Antibody variants against a Pseudomonas PAAR domain-containing protein

Target, a PAAR domain-containing protein from Pseudomonas: MLPLVRVGDSMSPFGGEVLEGHYEAFGQPVACVGDQARCELHGLTHIAEGTSVAIMDGKLVALHGHECDCGCTLVSSLAASFMVVAP

Starting antibody Fv, with heavy chain (HC) and light chain (LC) each numbered sequentially: VH: QVQLVQSGAEVKKPGASVKVSCKGSGYTFTKNPIHWVRQAPGQRLEWIGEILPRYLSTRYNQKFKGRVTLTVDISASTAYMELSSLRSEDTAVYYCARQLLRPGEPSYFDVWGQGTLVTVSS VL: DVVMTQSPLSLPVTPGEPASISCRSSQSLTSRVGANYVNWYLQKPGQSPQLLIYGASNRFSGVPDRFSGSGSGTDFTLKISRVEAEDVGVYYCMQIWRETPTFGQGTKVEIK

In silico complex, binder last:
Amino acid sequence: MLPLVRVGDSMSPFGGEVLEGHYEAFGQPVACVGDQARCELHGLTHIAEGTSVAIMDGKLVALHGHECDCGCTLVSSLAASFMVVAP
Amino acid sequence: QVQLVQSGAEVKKPGASVKVSCKGSGYTFTKNPIHWVRQAPGQRLEWIGEILPRYLSTRYNQKFKGRVTLTVDISASTAYMELSSLRSEDTAVYYCARQLLRPGEPSYFDVWGQGTLVTVSS
Amino acid sequence: DVVMTQSPLSLPVTPGEPASISCRSSQSLTSRVGANYVNWYLQKPGQSPQLLIYGASNRFSGVPDRFSGSGSGTDFTLKISRVEAEDVGVYYCMQIWRETPTFGQGTKVEIK
């Protein structure tokens, strides 16, 4: 099971921050494909990967380890108990 | 060669709308964001917004939110900017630009369209 | 929004002499890993902007080596070691680090 990613969550391997999201989960908007992030190396980028089993505002929900257009990956701050199951 | 080719100049009255096109060629259109930037006479360049064609994700400068709509026709490799409720201060040259995103490099606008003059006169 | 402030706004230059353009930002544009998010564009008369320098110091493909960029934090500089007639135009710094990209006012370089 992989945790969902929210606004304020980081990126790997260079660090970063998720900047956009939809609705809220546990006080922060949920990140989806097409949402903006900022990579510490690449600057502004967008989330490119998400799960087909969870959709918000017509967009796939992003999970821990999903990629951005810059090739970096998202790092969820949530414990496993706050999860969407990856397909 | 990568190119962005824009539609021709427009003359509009206050309160009308304008739709400017930006056709991309020489690359996979869905791989890169398209940004829109304008330049009023004697003024600095001003960012309007961006669209990511694959997922239709948009971001707008808050100054233009509610009046600007960015869209794409992926099959035609064409981005569109529509600006409504035109005012005389919207008179400017409007540019589209491609953002290049490469692993290991900071991003930048590498290719610009030739510009589209929009004149709003009463 | 990040404010980008260029100096000077007008720069008359004798051909063959150096030119230097300053760009100051209202916030740091240097990431935690030391990357800089300032790009420099030249807009020649009647043309669209063209990229010269990205990441504060990297020359874009095809840009002559008389152009160089430097800086970090809030202070960035574009230098032209020997100005040529084809270098006439308006030079803009730009940041693409914060959500709303912003440009400086422009520096008009012209031959005197």
């Amino acid at each position: 099971m992989l945790p969902l990613v929210r606004v304020g969550d980081s990126m790997s391997p260079f660090g970063g921050e998720v900047l956009e999201g939809h609705y809220e989960a546990f006080g922060q908007p949920v990140a989806c494909v097409g949402d903006q992030a900022r990579c510490e190396l690449h600057g502004l980028t967008h989330i490119a990967e998400g799960t087909s089993v969870a959709i918000m505002d017509g967009k796939l929900v992003a999970l821990h380890g999903h990629e951005c257009d810059c090739g970096c990956t998202l790092v969820s701050s949530l414990a496993a108990s706050f999860m969407v199951v990856a397909p | 060669q990568v190119q962005l080719v824009q539609s021709g100049a427009e003359v509009k009255k206050p309160g009308a709308s304008v739709k400017v096109s930006c056709k991309g060629s020489g690359y996979t259109f869905t791989k890169n964001p398209i940004h829109w930037v304008r330049q009023a006479p004697g003024q600095r360049l001003e960012w309007i917004g961006e669209i990511l064609p694959r997922y239709l994700s948009t971001r707008y400068n808050q100054k233009f939110k509610g009046r600007v709509t960015l869209t794409v026709d992926i099959s035609a490799s064409t981005a569109y900017m529509e600006l409504s409720s035109l005012r005389s201060e919207d008179t400017a040259v409007y540019y589209c630009a491609r953002q290049l995103l490469r692993p290991g490099e900071p991003s930048y606008f590498d290719v610009w369209g030739q510009g589209t003059l929009v004149t709003v006169s009463s | 929004d990040v404010v980008m402030t260029q100096s000077p706004l007008s720069l008359p230059v004798t051909p063959g002499e150096p030119a230097s353009i300053s760009c100051r930002s209202s916030q740091s544009l240097t990431s935690r890993v030391g990357a800089n998010y300032v790009n420099w564009y030249l807009q020649k008369p009647g043309q669209s902007p063209q990229l010269l320098i990205y990441g504060a110091s990297n020359r874009f493909s095809g840009v002559p080596d008389r152009f160089s960029g430097s800086g970090s934090g809030t202070d960035f500089t574009l230098k032209i070691s020997r100005v040529e007639a084809e270098d006439v135009g308006v030079y803009y710094c730009m940041q693409i680090w914060r959500e709303t990209p912003t440009f400086g006012q422009g520096t008009k370089v012209e031959i005197k």

Every structure and change in binding described here is a computed prediction, not a laboratory measurement.

Mutant 1. LC R98D leaves predicted affinity about the same, so the starting Fv remains the working design. LC Arg98, in CDR-L3, places a positive charge near target Arg38. Aspartate removes that pairing but only grazes the target. Next door, LC Trp97 gains a backbone hydrogen bond to target Arg38 and loses contact with target Gly43, changes that may offset each other.

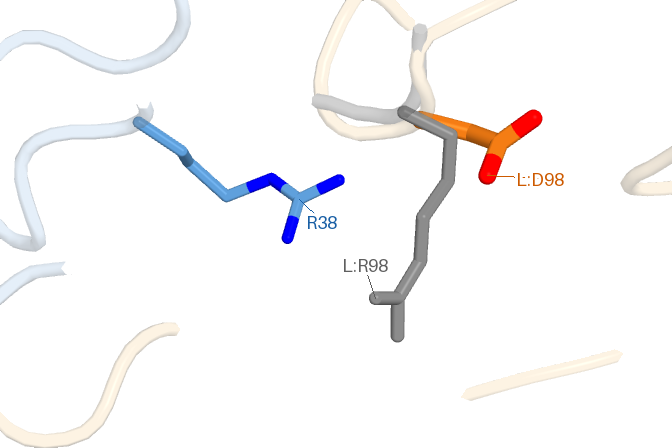
LC R98D near target Arg38, with the old side chain in gray, the new one in orange and the target in blue. In every panel, a dashed line is a polar contact in that particular model; the discussion ignores those that don't recur across predictions.

Mutant 2. With HC S57R, predicted affinity decreases sharply, and the edit is dropped. The small CDR-H2 serine rests against target Gly34. The arginine mutant cannot be placed reliably, so its contacts are unknown, but a long, charged side chain may not fit so close to the target backbone.

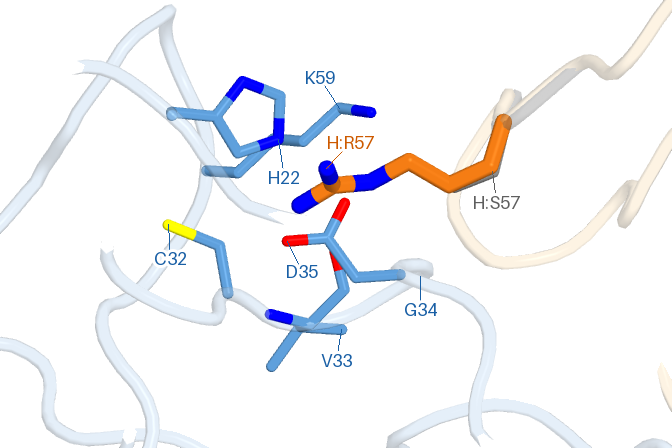
HC S57R laid onto the working design's pose, near target Val33, Gly34, Asp35 and Lys59.

Mutant 3. The modelled interface deteriorates severely with HC R59Y, so arginine stays. From CDR-H2, HC Arg59 forms a salt bridge with target Glu20, lies against Gln36, and hydrogen-bonds to His46 and the Gly34 backbone. The mutant has no dependable pose, plausibly because a rigid, neutral ring cannot replace arginine's charge and spread of hydrogen-bond donors.

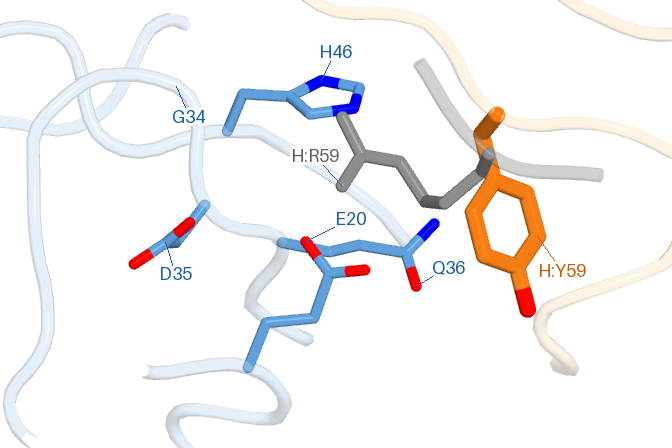
HC R59Y with target Glu20, Gly34, Gln36 and His46.

Mutant 4. HC P106L brings a large decrease in predicted affinity and is discarded. This CDR-H3 proline only brushes target Leu41 and His42, and the leucine mutant's placement is uncertain, so direct contacts do not explain the loss. Proline restricts the backbone and may hold the loop in shape.

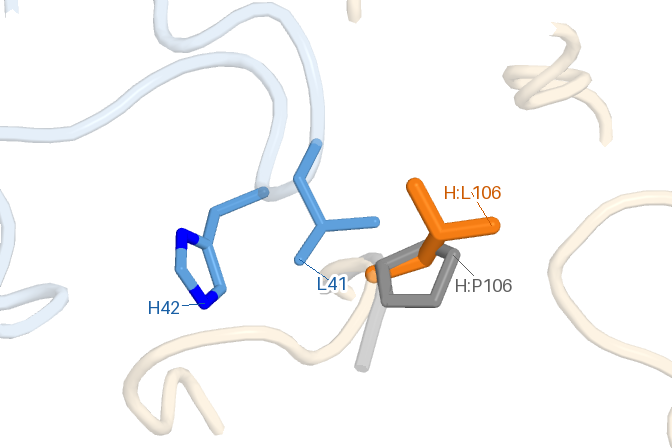
HC P106L superimposed on the working design's pose, beside target Leu41 and His42.

Mutant 5. With HC L52V, the modelled interface improves, and the edit enters the working design. Both leucine and valine at this CDR-H2 position touch target His46. The gains lie elsewhere: HC Tyr55 now meets that histidine too, and HC Leu101 reaches target His42 and Cys70. The shorter side chain may let the surrounding loops settle closer.

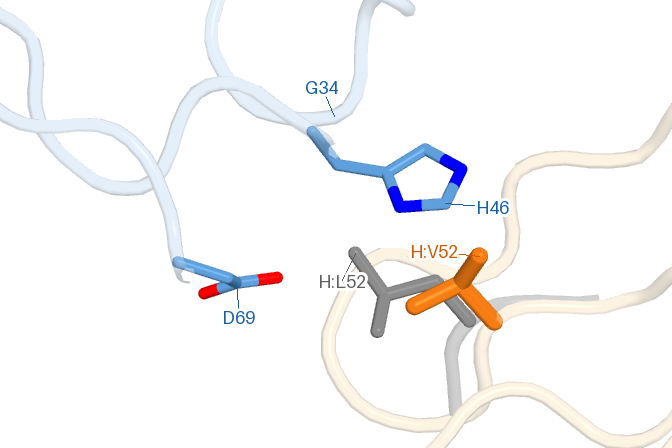
HC L52V with target Gly34, His46 and Asp69.

Mutant 6. LC V33F makes little difference to predicted affinity, and valine is kept. Either side chain at this CDR-L1 position contacts target Phe14, Glu40 and Leu41. Other contacts shuffle without evident net benefit: HC Arg59, for example, trades its hydrogen bond to target His46 for one to Gln36.

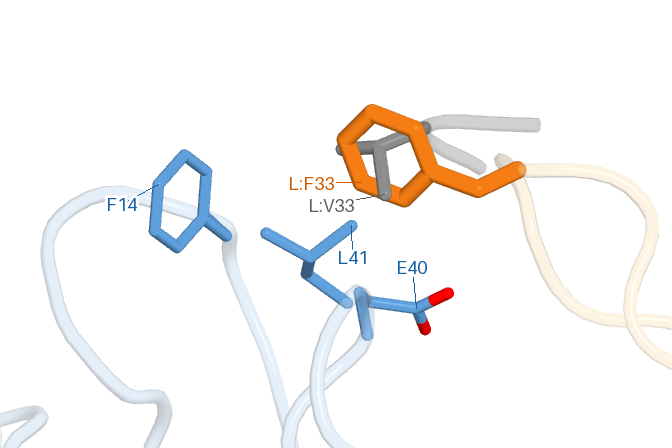
LC V33F with target Phe14, Glu40 and Leu41.

Mutant 7. HC Q99S decreases predicted affinity steeply and is not retained. The CDR-H3 glutamine makes only marginal contact with target Leu44, and the serine mutant yields no trustworthy pose. The contacts leave so large an effect unexplained, although glutamine may support the loop in a way the shorter serine cannot.

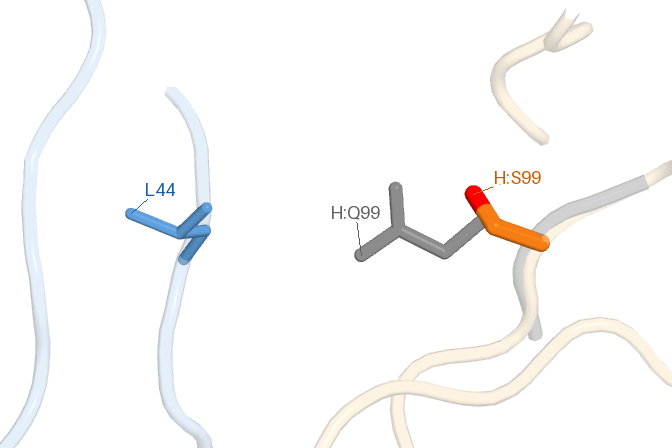
HC Q99S laid onto the working design's pose, near target Leu44.

Mutant 8. Under LC S31G the modelled interface deteriorates, so serine remains. LC Ser31, in CDR-L1, sits against target Glu40 and hydrogen-bonds to its backbone. Glycine hardly reaches that residue, and LC Val33 loses contact with it as well. The serine hydroxyl probably helps pin the loop to the target.

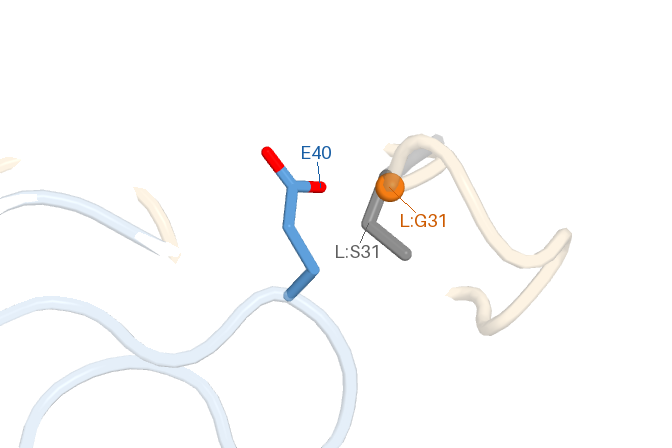
LC S31G beside target Glu40.

Mutant 9. LC Y37F increases predicted affinity greatly and joins the working design. The CDR-L1 tyrosine lies over target Leu41, His42 and Gly43 and hydrogen-bonds to the backbone of Glu40, Leu41 and Gly43. Phenylalanine keeps the ring contacts without those bonds, while LC Glu99 gains a salt bridge to target Arg38. Burying a hydroxyl means stripping away its water, and here the hydrogen bonds may not repay that cost.

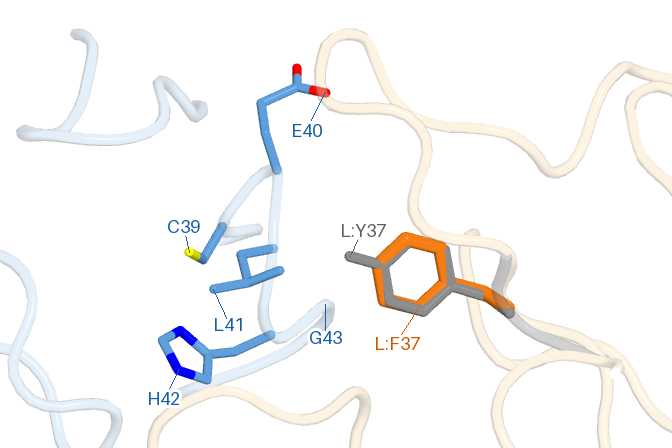
LC Y37F with the target stretch from Cys39 to Gly43.

Mutant 10. LC R98D, now made alongside HC Val52 and LC Phe37, increases predicted affinity and is carried forward. As in mutant 1, the like charge near target Arg38 disappears and LC Trp97 gains a backbone hydrogen bond to that residue. The LC Glu99 salt bridge is lost, as is some HC packing against target Gly34 and Thr45. Relief of repulsion may pay off only in this background, though the contacts do not show clearly why.

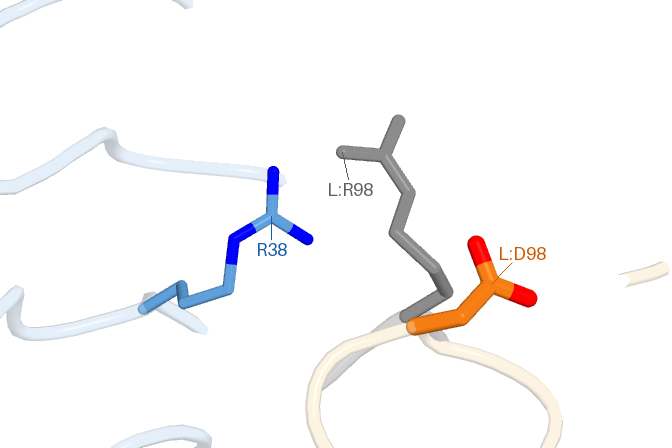
LC R98D beside target Arg38.

Mutant 11. Predicted affinity holds steady with LC R32H, which is not adopted. In CDR-L1, both residues lean on target Glu40 and hydrogen-bond to it through their own backbone. Histidine adds a side-chain hydrogen bond without clear benefit, suggesting that the shared contacts matter more.

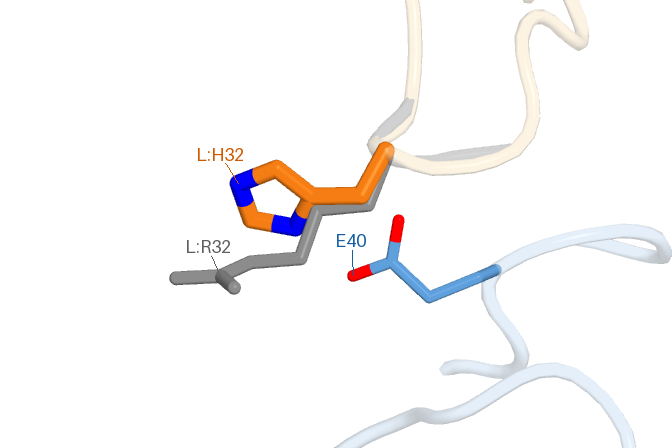
LC R32H beside target Glu40.

Mutant 12. With LC F37N, predicted affinity decreases, and phenylalanine stays. Its ring covers target Leu41, His42 and Gly43, whereas asparagine makes no lasting contact. LC Trp97 picks up target Gly43, apparently too little to compensate. Together with mutant 9, this suggests a preference for a broad, nonpolar side chain here.

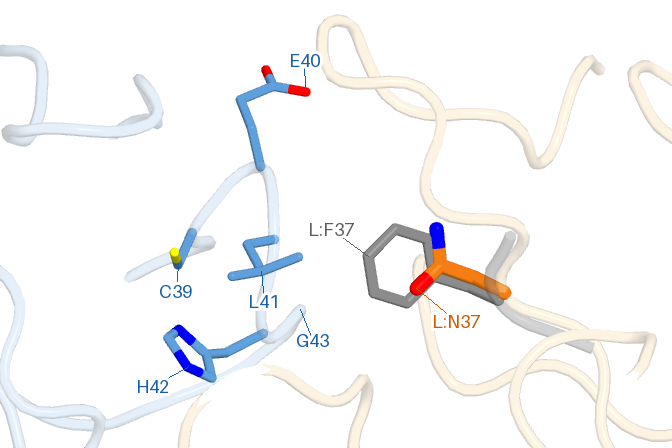
LC F37N with target residues Cys39 through Gly43.

Mutant 13. LC V33Y leaves the modelled interface essentially unchanged, and the working design keeps valine. Tyrosine touches target Phe14, Glu40 and Leu41, just as valine and phenylalanine do. The site seems to accept a ring without rewarding the extra bulk.

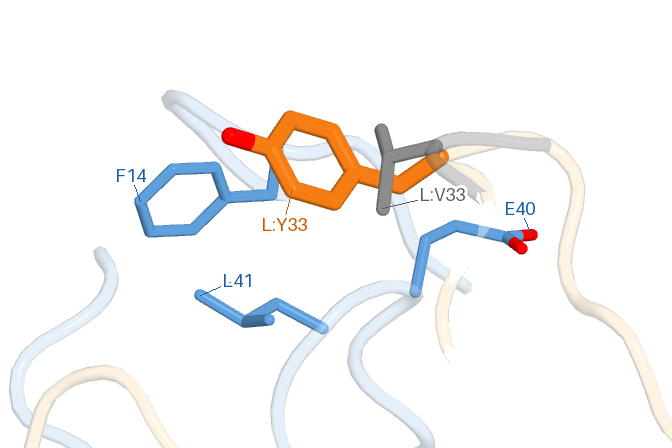
LC V33Y with target Phe14, Glu40 and Leu41.

Mutant 14. HC Y55R causes the modelled interface to deteriorate sharply and is rejected. The CDR-H2 tyrosine nestles among target Val33, Gly34, His46, Ala48 and Asp69, hydrogen-bonding to the last. Arginine offers only a salt bridge to target Asp69, and HC Ser57 loses its hydrogen bond to the target Gly34 backbone. A charge pair appears a poor substitute for a well-seated ring.

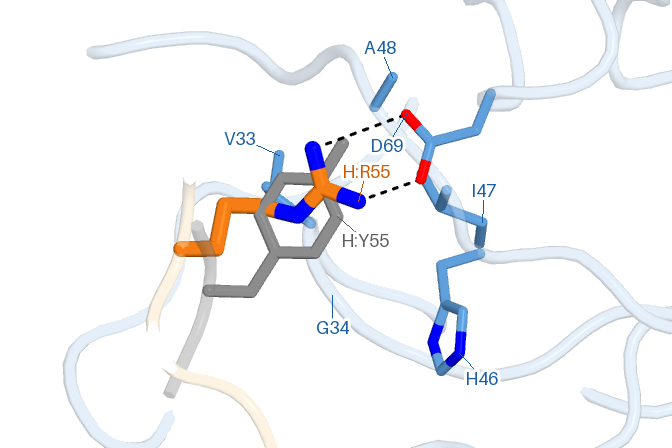
HC Y55R with target Val33, Gly34, His46, Ala48 and Asp69.

Mutant 15. After LC S31V, predicted affinity decreases greatly, so serine again stays. Valine still touches target Glu40 but loses the hydrogen bond to its backbone. Despite gains elsewhere, LC Arg32 and Val33 lose packing against target Glu40 and Leu41, respectively. Glycine and valine both lack the hydroxyl, and valine's branching may also crowd the loop.

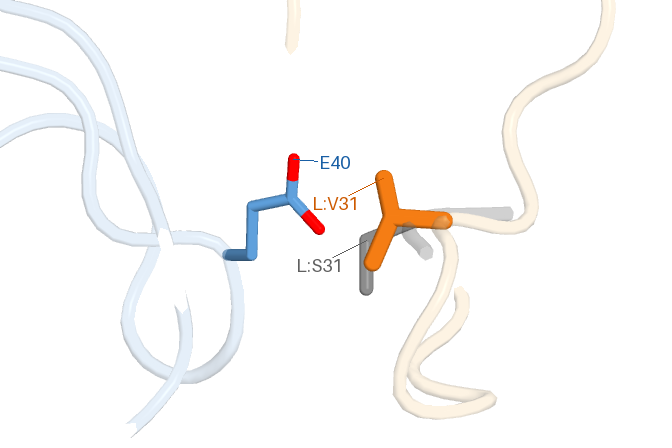
LC S31V beside target Glu40.

Mutant 16. HC E50K has no appreciable effect on predicted affinity and is set aside. The CDR-H2 glutamate hydrogen-bonds to target His46; lysine bonds to target Gln36 instead, as does LC Glu99. Exchanging one polar partner for another may explain why reversing the charge is tolerated.

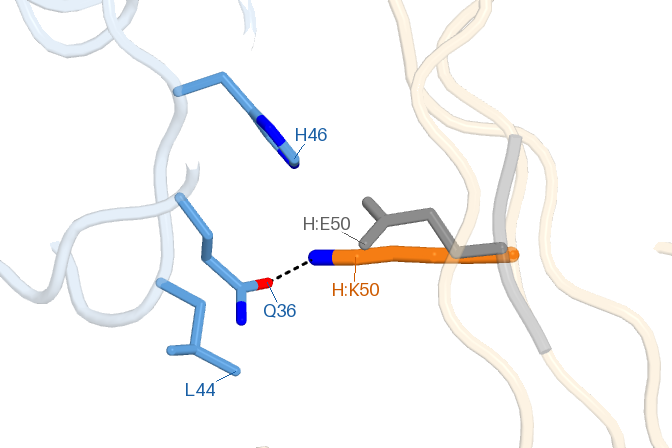
HC E50K with target Gln36, Leu44 and His46.

Mutant 17. With LC I96V, the modelled interface is much the same, and isoleucine is retained. Both side chains only skim target Leu44 from CDR-L3, so the missing methyl group probably contributes little.

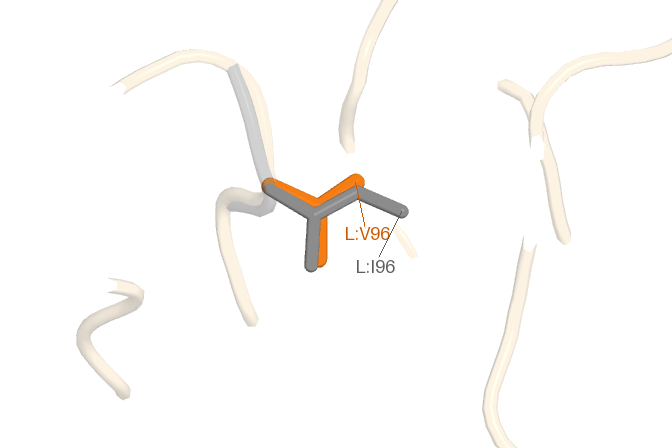
LC I96V, with no target residue close enough to be drawn.

The best design in the series combines HC L52V with LC Y37F/R98D. Its predicted affinity is far higher than that of the start, and its interface is modelled with confidence.

Final sequence: VH: QVQLVQSGAEVKKPGASVKVSCKGSGYTFTKNPIHWVRQAPGQRLEWIGEIVPRYLSTRYNQKFKGRVTLTVDISASTAYMELSSLRSEDTAVYYCARQLLRPGEPSYFDVWGQGTLVTVSS VL: DVVMTQSPLSLPVTPGEPASISCRSSQSLTSRVGANFVNWYLQKPGQSPQLLIYGASNRFSGVPDRFSGSGSGTDFTLKISRVEAEDVGVYYCMQIWDETPTFGQGTKVEIK

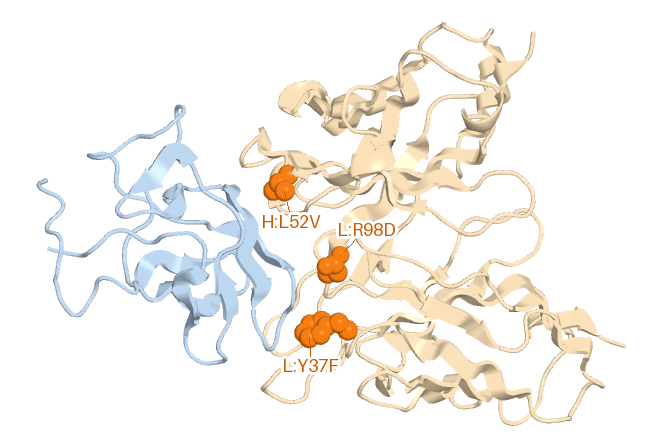
The whole final complex, with the target in pale blue, the binder in pale orange and side chains that differ from the start as orange spheres.

Against this target, the predictions favor a binder that holds neighboring patches with different chemistry. CDR-H2 covers the surface around target Gly34 and His46, using a tyrosine ring at HC 55, an arginine at HC 59 paired with target Glu20, and compact residues at HC 52 and 57, valine and serine. CDR-L1 holds target Glu40 to Gly43, with a small hydrogen-bonding serine at LC 31 and a nonpolar phenylalanine at LC 37. CDR-H3 lies along target His42 and Leu44 and fares best keeping HC Gln99 and Pro106. Near target Arg38, aspartate is favored over arginine at LC 98, but only with the other retained edits present.

The predictions argue against arginine at HC 55 or 57, tyrosine at HC 59, and removing the LC 31 hydroxyl or the LC 37 ring. They also warn against treating a CDR-H3 residue as dispensable because it makes little contact. HC 50 and LC 32, 33 and 96 tolerate the substitutions tried, with no clear gain in predicted affinity.